A phenylalanine lies at the heart of this site, its aromatic ring open to a binder that can surround it with greasy side chains. It belongs to a tetratricopeptide repeat-containing protein from an unclassified Candidatus Kentron, and leucines, alanines and a second phenylalanine extend the nonpolar surface around it. Lysines and arginines line one side. Tetratricopeptide repeats are paired helices that often serve as docking surfaces for other proteins.

Target sequence: MTIITVMSLAIITVTLSDQETANKKSLLMRLNELGSSALARGRLEIAEDYHQRALIIGKELDDEREIALSLINLGLVANFREELDKAEEYYQRAFAISERLEYKKGMARSLFGFGLLSLDRKDPASARNYWQR

The binder is a 71-residue miniprotein that uses helix 1, helix 3 and the loops at its two ends.

Starting binder: PTRAEVFMELMKIVEALFDKFGGNISKEEFEKELREEVKKSKFSPEDLEPYIRDIVLENFDEIKAVMKAAQ

Computed backbone of the complex, before any changes:
Amino acid sequence: MTIITVMSLAIITVTLSDQETANKKSLLMRLNELGSSALARGRLEIAEDYHQRALIIGKELDDEREIALSLINLGLVANFREELDKAEEYYQRAFAISERLEYKKGMARSLFGFGLLSLDRKDPASARNYWQR
Amino acid sequence: PTRAEVFMELMKIVEALFDKFGGNISKEEFEKELREEVKKSKFSPEDLEPYIRDIVLENFDEIKAVMKAAQ
Repeated sequence: MTIITVMSLAIITVTLSDQETANKKSLLMRLNELGSSALARGRLEIAEDYHQRALIIGKELDDEREIALSLINLGLVANFREELDKAEEYYQRAFAISERLEYKKGMARSLFGFGLLSLDRKDPASARNYWQR
Repeated sequence: PTRAEVFMELMKIVEALFDKFGGNISKEEFEKELREEVKKSKFSPEDLEPYIRDIVLENFDEIKAVMKAAQ
């Protein structure tokens, strides 16, 4: 095994790994697009599945910004499913990641999520937990 | 339209306005710009009003601080 052959195999391996990462990132973005479209149409279970799969890929890539965005999207799904405690947990996790990274978009979207959560908790159907504070 | 569709449209509009003005806009000027953009949207202003009032304007200072701190 020559030095040139070893170096060639290492270059090919790095190139294939970079392409696999780019492919996973493209899939992650597509899954979040599909999830957002499903949520807009009220397909809450389908939206959850797409965003959960995006979250898994974000974790595989160790892409903390994408993890934060996927968590916010899951929080929105939980919010509109009226699972308000679950939505809060998602928003809190996303805000913590975003704050540590100084990720403006993640922080702002998390605050929108908390705003929606507060509004829905004042609704008679969702007010119980809010009034227990 | 669904509540989710309305909320997500408002979120997009607000993000675009903060990108445009960079977080140095007054609450009054931001509200004026926001309501003008809402009129251009496909949704009735009445459908967006609870979210404008109770989420965006109620939390304007916090949102502005976040958008400003990242600059």

The central phenylalanine is the target's Phe112. Binder residues Phe7, Met11 and Val14 on helix 1 and Ile55 on helix 3 all meet it. At one edge, the binder's Arg3 pairs with the target's Asp120; at another, Glu15 pairs with Arg109. The structures and the effects on binding are all a prediction model's estimates, presumably reasonable, and none is a laboratory measurement. In each step, substitutions are made together in the best design so far, the parent.

Step 1 changes threonine 2 to arginine, arginine 3 to tyrosine, glutamate 5 to tyrosine and proline 50 to serine. Predicted affinity falls sharply, and the parent stays. Thr2, in the leading loop, had a side-chain hydrogen bond to the backbone of Ala40; Arg2 finds no steady partner. Arg3 had packed against Phe80 and paired with Asp120, whereas Tyr3 only grazes Phe80 and Arg133. Tyr5 still covers Ala40, and Ser50 stays marginal at Leu119. A likely contributor is the loss of the positive charge facing Asp120.

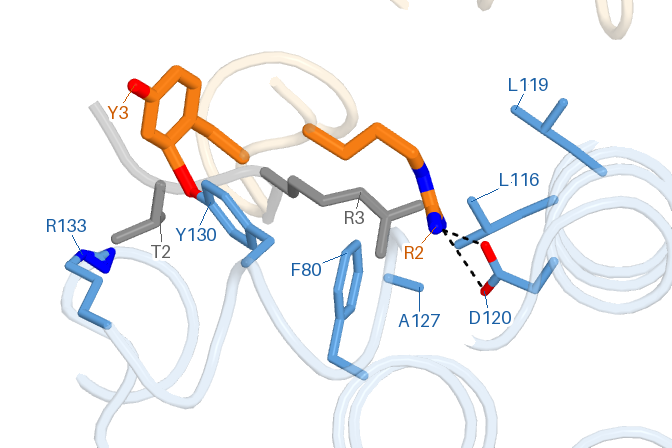
Arginine 3 to tyrosine and threonine 2 to arginine, with the old side chains gray, the new ones orange and target residues including Phe80, Asp120 and Arg133 blue. Throughout, dashed lines are the polar contacts of just the one model drawn; a bond that most other predictions lack is treated as absent in the text.

Step 2 changes arginine 3 to tryptophan, valine 14 to tyrosine and glutamate 62 to phenylalanine. The variant underperforms its parent in silico by a wide margin and is dropped. The model settles on no reliable placement, so the new contacts can't be read. In the parent, Arg3 holds Phe80 and Asp120, Val14 rests on Phe112, and Glu62 on helix 3 lies at the fringe of Leu111. Tryptophan, like tyrosine before it, cannot replace arginine's charge, which may be part of the problem.

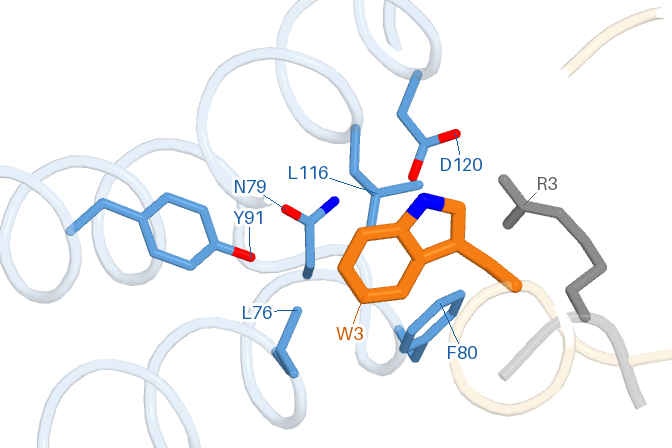
Arginine 3 to tryptophan, laid onto the earlier design's pose near target residues Phe80 and Asp120.

Step 3 changes methionine 11 to glutamine, glutamate 62 to lysine and isoleucine 63 to leucine. Predicted affinity rises, and this variant becomes the parent. On helix 1, Gln11 keeps Met11's contacts with Arg109 and Phe112. On helix 3, Lys62 remains marginal at Leu111, while Leu63 packs firmly against Leu111 and Phe112, which Ile63 only brushed. Nearby Val56 also reaches Phe112. The fuller nonpolar contact probably helps, though the three substitutions aren't separated.

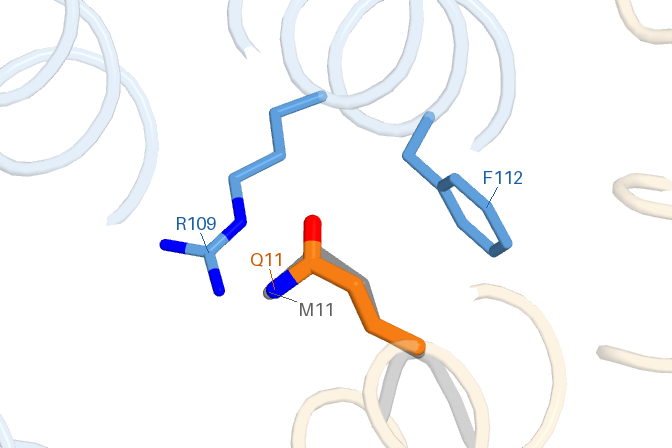
Methionine 11 to glutamine beside target residues Arg109 and Phe112.

Step 4 changes methionine 8 to glutamate, glutamine 11 to tryptophan and valine 66 to lysine. Predicted affinity falls, and the parent is kept. Met8 had covered Ala40; Glu8 instead forms a salt bridge with Arg109, while Glu15 switches its own from Arg109 to Lys105. Trp11 adds Ala108 to its contacts, and Leu10 gains Phe112. Lys66, near the end of helix 3, still touches Met107, Ala108 and Leu111. Its charge is probably poorly suited to that largely nonpolar patch.

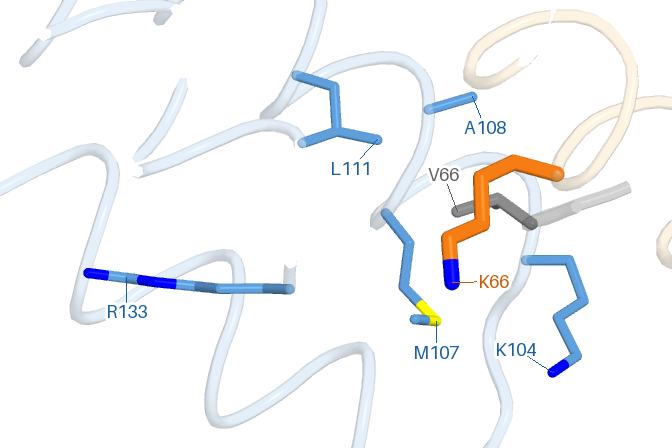
Valine 66 to lysine among target residues Lys104, Met107, Ala108 and Leu111.

Step 5 changes phenylalanine 7 to tryptophan, methionine 8 to histidine and glutamine 11 to threonine. The variant is far weaker by prediction, and the parent stands. Phe7 is the parent's broadest anchor on helix 1, touching Leu76, Phe80, Phe112 and Leu116; Met8 covers Ala40, and Gln11 meets Arg109 and Phe112. No trustworthy pose emerges for the replacements. Tryptophan's extra bulk may not fit where phenylalanine does, but the contacts cannot confirm it.

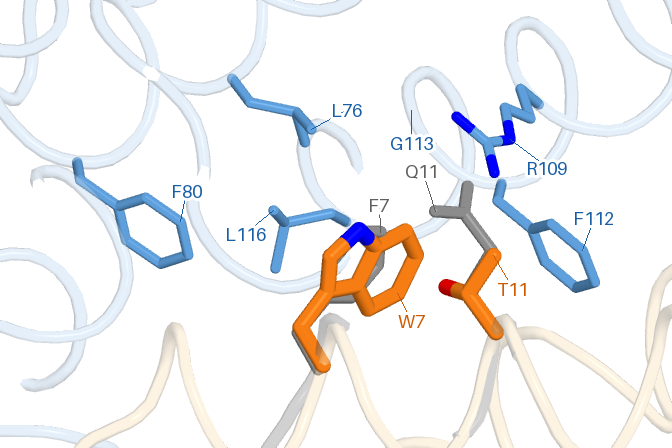
Phenylalanine 7 to tryptophan and glutamine 11 to threonine, near target residues Leu76, Phe80, Phe112 and Leu116.

Step 6 changes methionine 8 to glutamate, glutamine 11 to tryptophan and leucine 63 to alanine. It underperforms the parent heavily in silico and is set aside. The first two substitutions also appear in step 4, with a smaller predicted loss, so in their company alanine 63 looks costlier than lysine 66. The pose is unreliable, but alanine is presumably too short to replace Leu63's packing on Leu111 and Phe112.

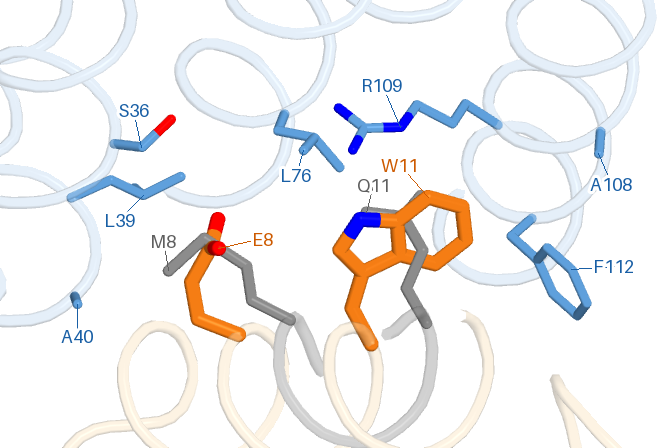
Glutamine 11 to tryptophan and methionine 8 to glutamate, near target residues Leu39, Ala40, Arg109 and Phe112.

Step 7 changes alanine 4 to aspartate, methionine 8 to phenylalanine, glutamate 15 to lysine and methionine 67 to glutamine. Predicted affinity drops steeply, and the parent remains. Ala4 had packed on Leu39 and Phe80, Met8 on Ala40, and Met67 on Lys104, while Glu15 paired with Arg109. The new arrangement is too uncertain to interpret. Lysine 15 would put a positive charge where the target is already positive, a plausible source of repulsion.

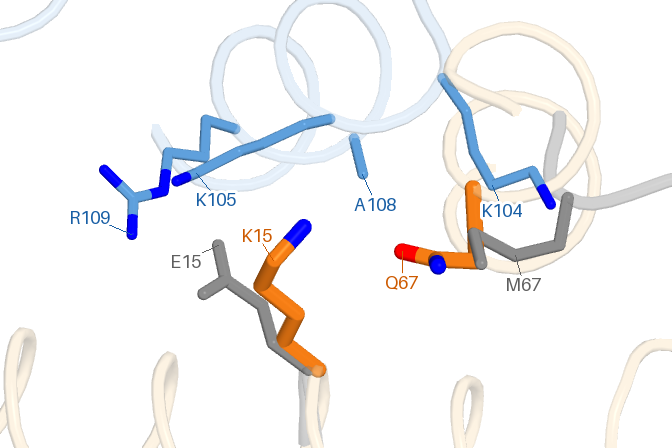
Glutamate 15 to lysine and methionine 67 to glutamine, laid onto the earlier design's pose near target residues Lys104, Lys105 and Arg109.

Step 8 changes alanine 4 to proline, isoleucine 55 to valine and glutamate 58 to lysine. The variant outperforms its parent in silico and takes its place. Pro4, near the start of helix 1, keeps Leu39 and Phe80. Val55 holds Phe112 and Gly115 but releases Leu116, and Lys58 comes just within reach of Ser118. Pro50 now packs on Leu119. These modest shifts do not clearly account for the gain.

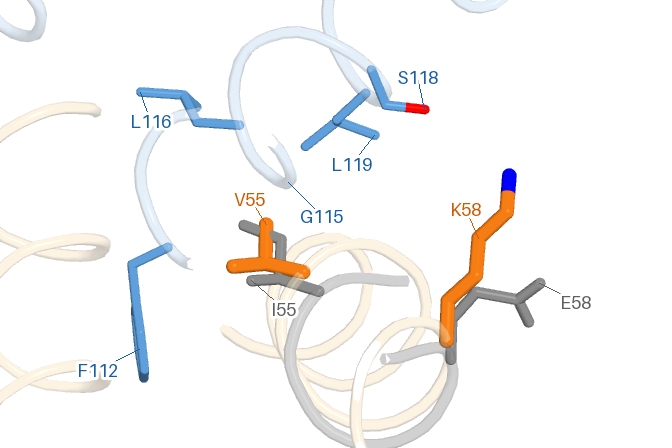
Isoleucine 55 to valine and glutamate 58 to lysine, near target residues Phe112, Gly115, Leu116 and Ser118.

Step 9 changes glutamate 5 to asparagine, valine 66 to isoleucine and alanine 70 to aspartate. Predicted affinity is essentially unchanged, and the parent is retained. Asn5 still covers Ala40. Ile66 keeps Met107 and Leu111 but exchanges Ala108 for Lys104. Asp70, in the trailing loop, has only slight contact with Lys104, although the backbone of Ala69 gains a hydrogen bond to that lysine. Pro50 loses Leu119. The gains and losses may roughly cancel.

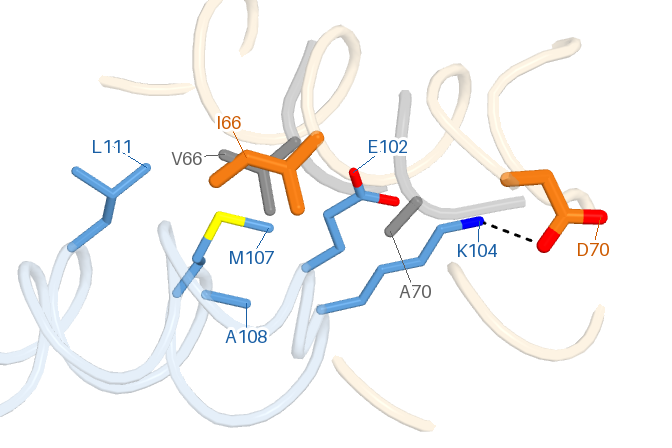
Valine 66 to isoleucine and alanine 70 to aspartate, near target residues Lys104, Met107, Ala108 and Leu111.

Step 10 changes proline 4 to arginine, glutamate 5 to phenylalanine, phenylalanine 7 to histidine and leucine 63 to phenylalanine. Predicted affinity falls a long way, and the parent holds. Arg4 trades Leu39 for Gly42, and Phe5 stays on Ala40. His7 keeps Phe80 and Leu116 but loses Leu76 and Phe112. Phe63 adds Ala108, yet Thr2, Met8 and Val14 lose their contacts elsewhere. Histidine, smaller and more polar than phenylalanine, probably fills this greasy pocket less well.

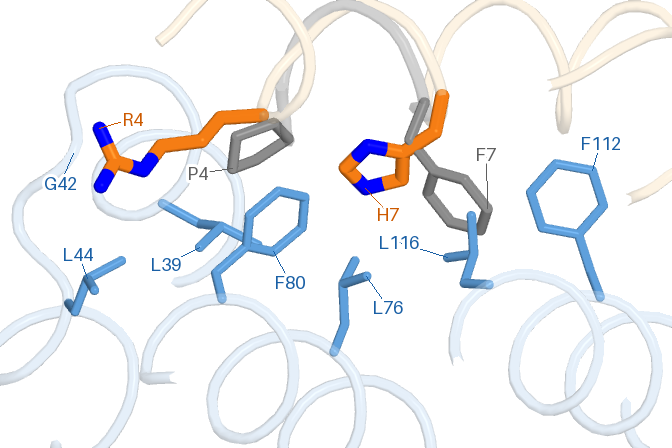
Phenylalanine 7 to histidine and proline 4 to arginine, near target residues Leu39, Gly42, Leu76, Phe80 and Phe112.

Step 11 changes proline 4 to aspartate, tyrosine 51 to tryptophan and lysine 62 to leucine. The variant is much weaker by prediction, and the parent is unchanged. In that parent, Pro4 meets Leu39 and Phe80, Tyr51 at the start of helix 3 covers Leu116 and Leu119, and Lys62 skirts Leu111. The variant's own pose is unresolved. Aspartate's charge is a plausible liability against Leu39 and Phe80, as it may have been in step 7.

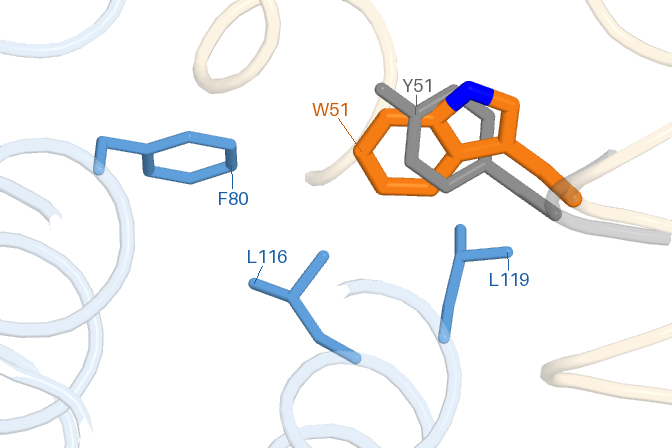
Tyrosine 51 to tryptophan, laid onto the earlier design's pose near target residues Leu116 and Leu119.

Step 12 changes valine 14 to leucine, arginine 53 to tryptophan and leucine 63 to phenylalanine. Predicted affinity falls, and the parent carries on. Leu14 keeps Phe112, and Trp53, like Arg53, has no steady target contact. Phe63 retains Leu111 and Phe112 and gains Ala108, just as Val66 loses Ala108; Pro50 also loses Leu119. The larger ring may be displacing its neighbor rather than adding useful surface.

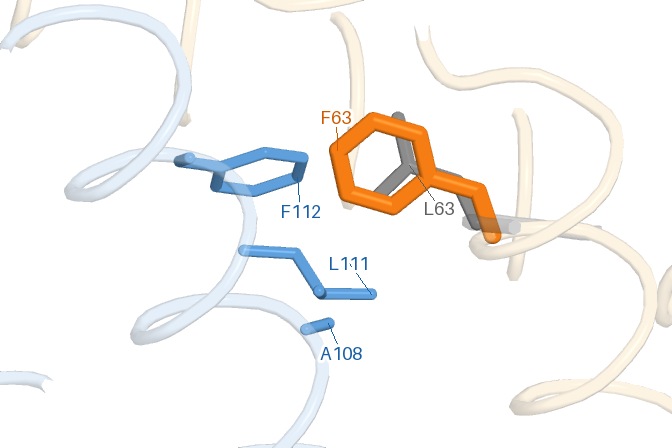
Leucine 63 to phenylalanine beside target residues Ala108, Leu111 and Phe112.

Step 13 changes methionine 8 to glutamate, valine 55 to isoleucine, valine 56 to threonine and leucine 63 to alanine. The variant trails far behind in silico, and the parent stays. Met8 had packed on Leu39 and Ala40; Glu8 hardly reaches Ser36 and Ala40. Ile55 regains Leu116, and Thr56 remains peripheral to Phe112. Ala63 keeps only a faint contact with Leu111, while Pro50, Tyr51 and Val66 each lose one. The shrunken side chain at 63 probably contributes.

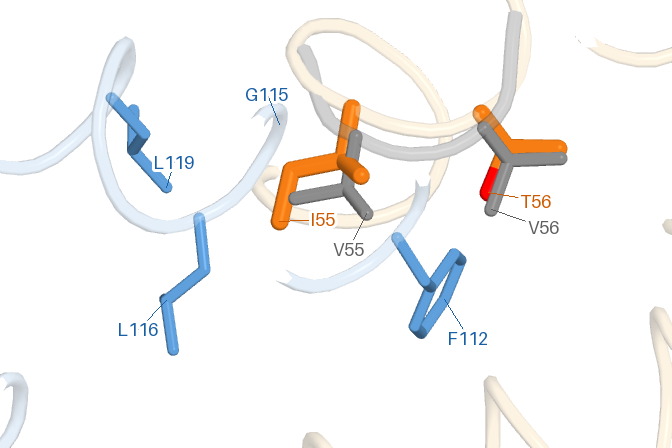
Valine 55 to isoleucine and valine 56 to threonine, near target residues Phe112, Gly115 and Leu116.

Step 14 changes methionine 8 to leucine, proline 50 to valine, tyrosine 51 to phenylalanine and methionine 67 to glutamine. Predicted affinity rises, and the variant becomes the new parent. Leu8 keeps Leu39 and Ala40, Val50 keeps Leu119, and Phe51 keeps Leu116 and Leu119. At position 67, packing on Lys104 gives way to a hydrogen bond from the binder's backbone. Glu15 also packs on Arg109. Nonpolar side chains plausibly suit the leucine-rich surface under positions 8, 50 and 51, but no single substitution can claim the gain.

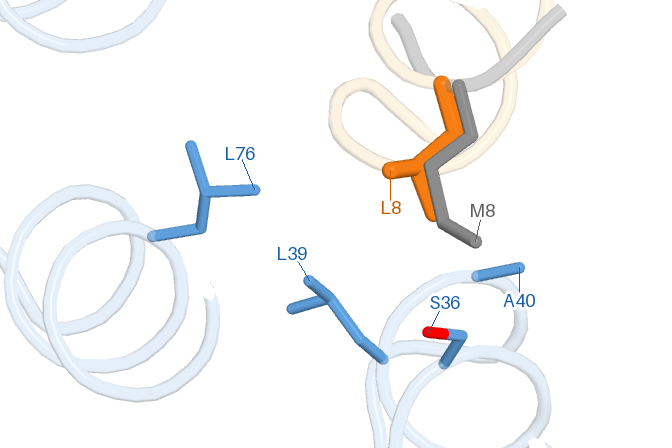
Methionine 8 to leucine, near target residues Ser36, Leu39, Ala40 and Leu76.

Step 15 changes arginine 3 to tryptophan, phenylalanine 7 to tyrosine and phenylalanine 51 to methionine. Predicted affinity falls, and the parent is preserved. Trp3 keeps Phe80 and Trp131 and adds Tyr130, but gives up the salt bridge with Asp120. Tyr7 retains all four of Phe7's contacts and gains side-chain hydrogen bonds to the backbone of Phe112 and Gly113. Met51 has only weak contact with Leu116 and Trp131, and Thr2 loses Arg41. The missing charge pair may outweigh the added aromatic contact.

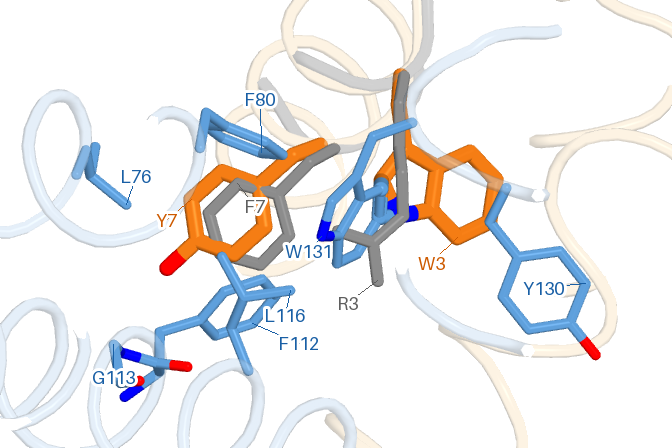
Phenylalanine 7 to tyrosine and arginine 3 to tryptophan, near target residues Phe80, Phe112, Gly113, Tyr130 and Trp131.

Step 16 changes threonine 2 to aspartate, valine 50 to isoleucine and valine 66 to glutamate. The variant is far worse by prediction, and the parent is not replaced. Thr2 had bonded to Ala40's backbone and packed on Arg41, Val50 had covered Leu119, and Val66 had met Lys104, Met107 and Ala108. With no dependable pose, the contacts don't explain the drop. Glutamate 66 could in principle attract Lys104, but any such benefit does not show.

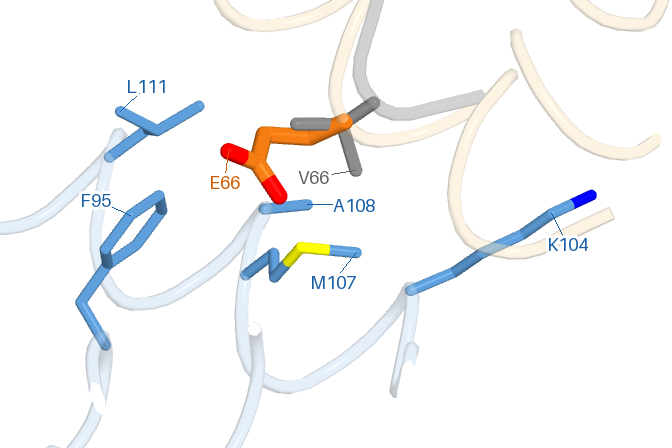
Valine 66 to glutamate, laid onto the earlier design's pose near target residues Lys104, Met107, Ala108 and Leu111.

The step 14 variant is therefore the best design overall, with a predicted affinity far above the starting binder's.

Final binder: PTRPEVFLELQKIVEALFDKFGGNISKEEFEKELREEVKKSKFSPEDLEVFIRDVVLKNFDKLKAVQKAAQ

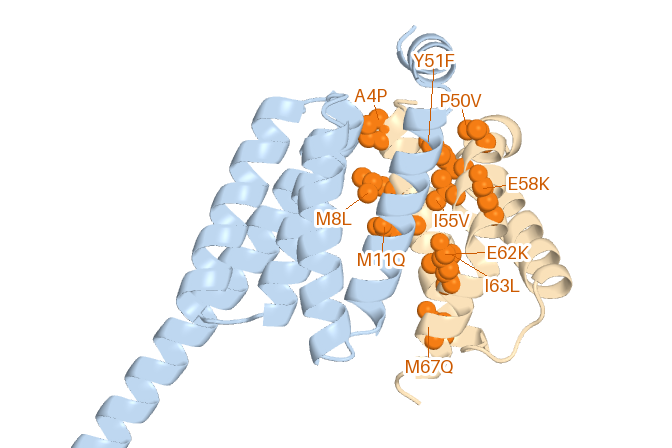
The whole final complex, with the target pale blue, the binder pale orange and the side chains that differ from the start shown as orange spheres.

The predictions favor a binder that surrounds Phe112 with fitted nonpolar side chains and places charge only at the rim. Phenylalanine at 7 is the central anchor: tryptophan, histidine and tyrosine there all appear in weaker variants, though never alone. Leucine suits 63, where both the shorter alanine and the larger phenylalanine accompany losses. Position 8 favors methionine or leucine over glutamate, and 51 favors tyrosine or phenylalanine. Valine at 14, 55 and 66 fits well; isoleucine looks tolerable at 66, but lysine and glutamate there coincide with losses. Glutamine serves at 11, where nonpolar character is not essential.

At the rim, arginine at 3 answers Asp120 and glutamate at 15 answers Arg109. Threonine at 2 offers a side-chain hydrogen bond to Ala40's backbone. Proline or alanine suits 4, while aspartate and arginine there are best avoided. One blemish remains: Lys58 sits near the target's Lys122, a like-charge pairing that may be worth relieving. Because substitutions were always made in groups, these preferences are strongest where several variants agree, and all of them await experiment.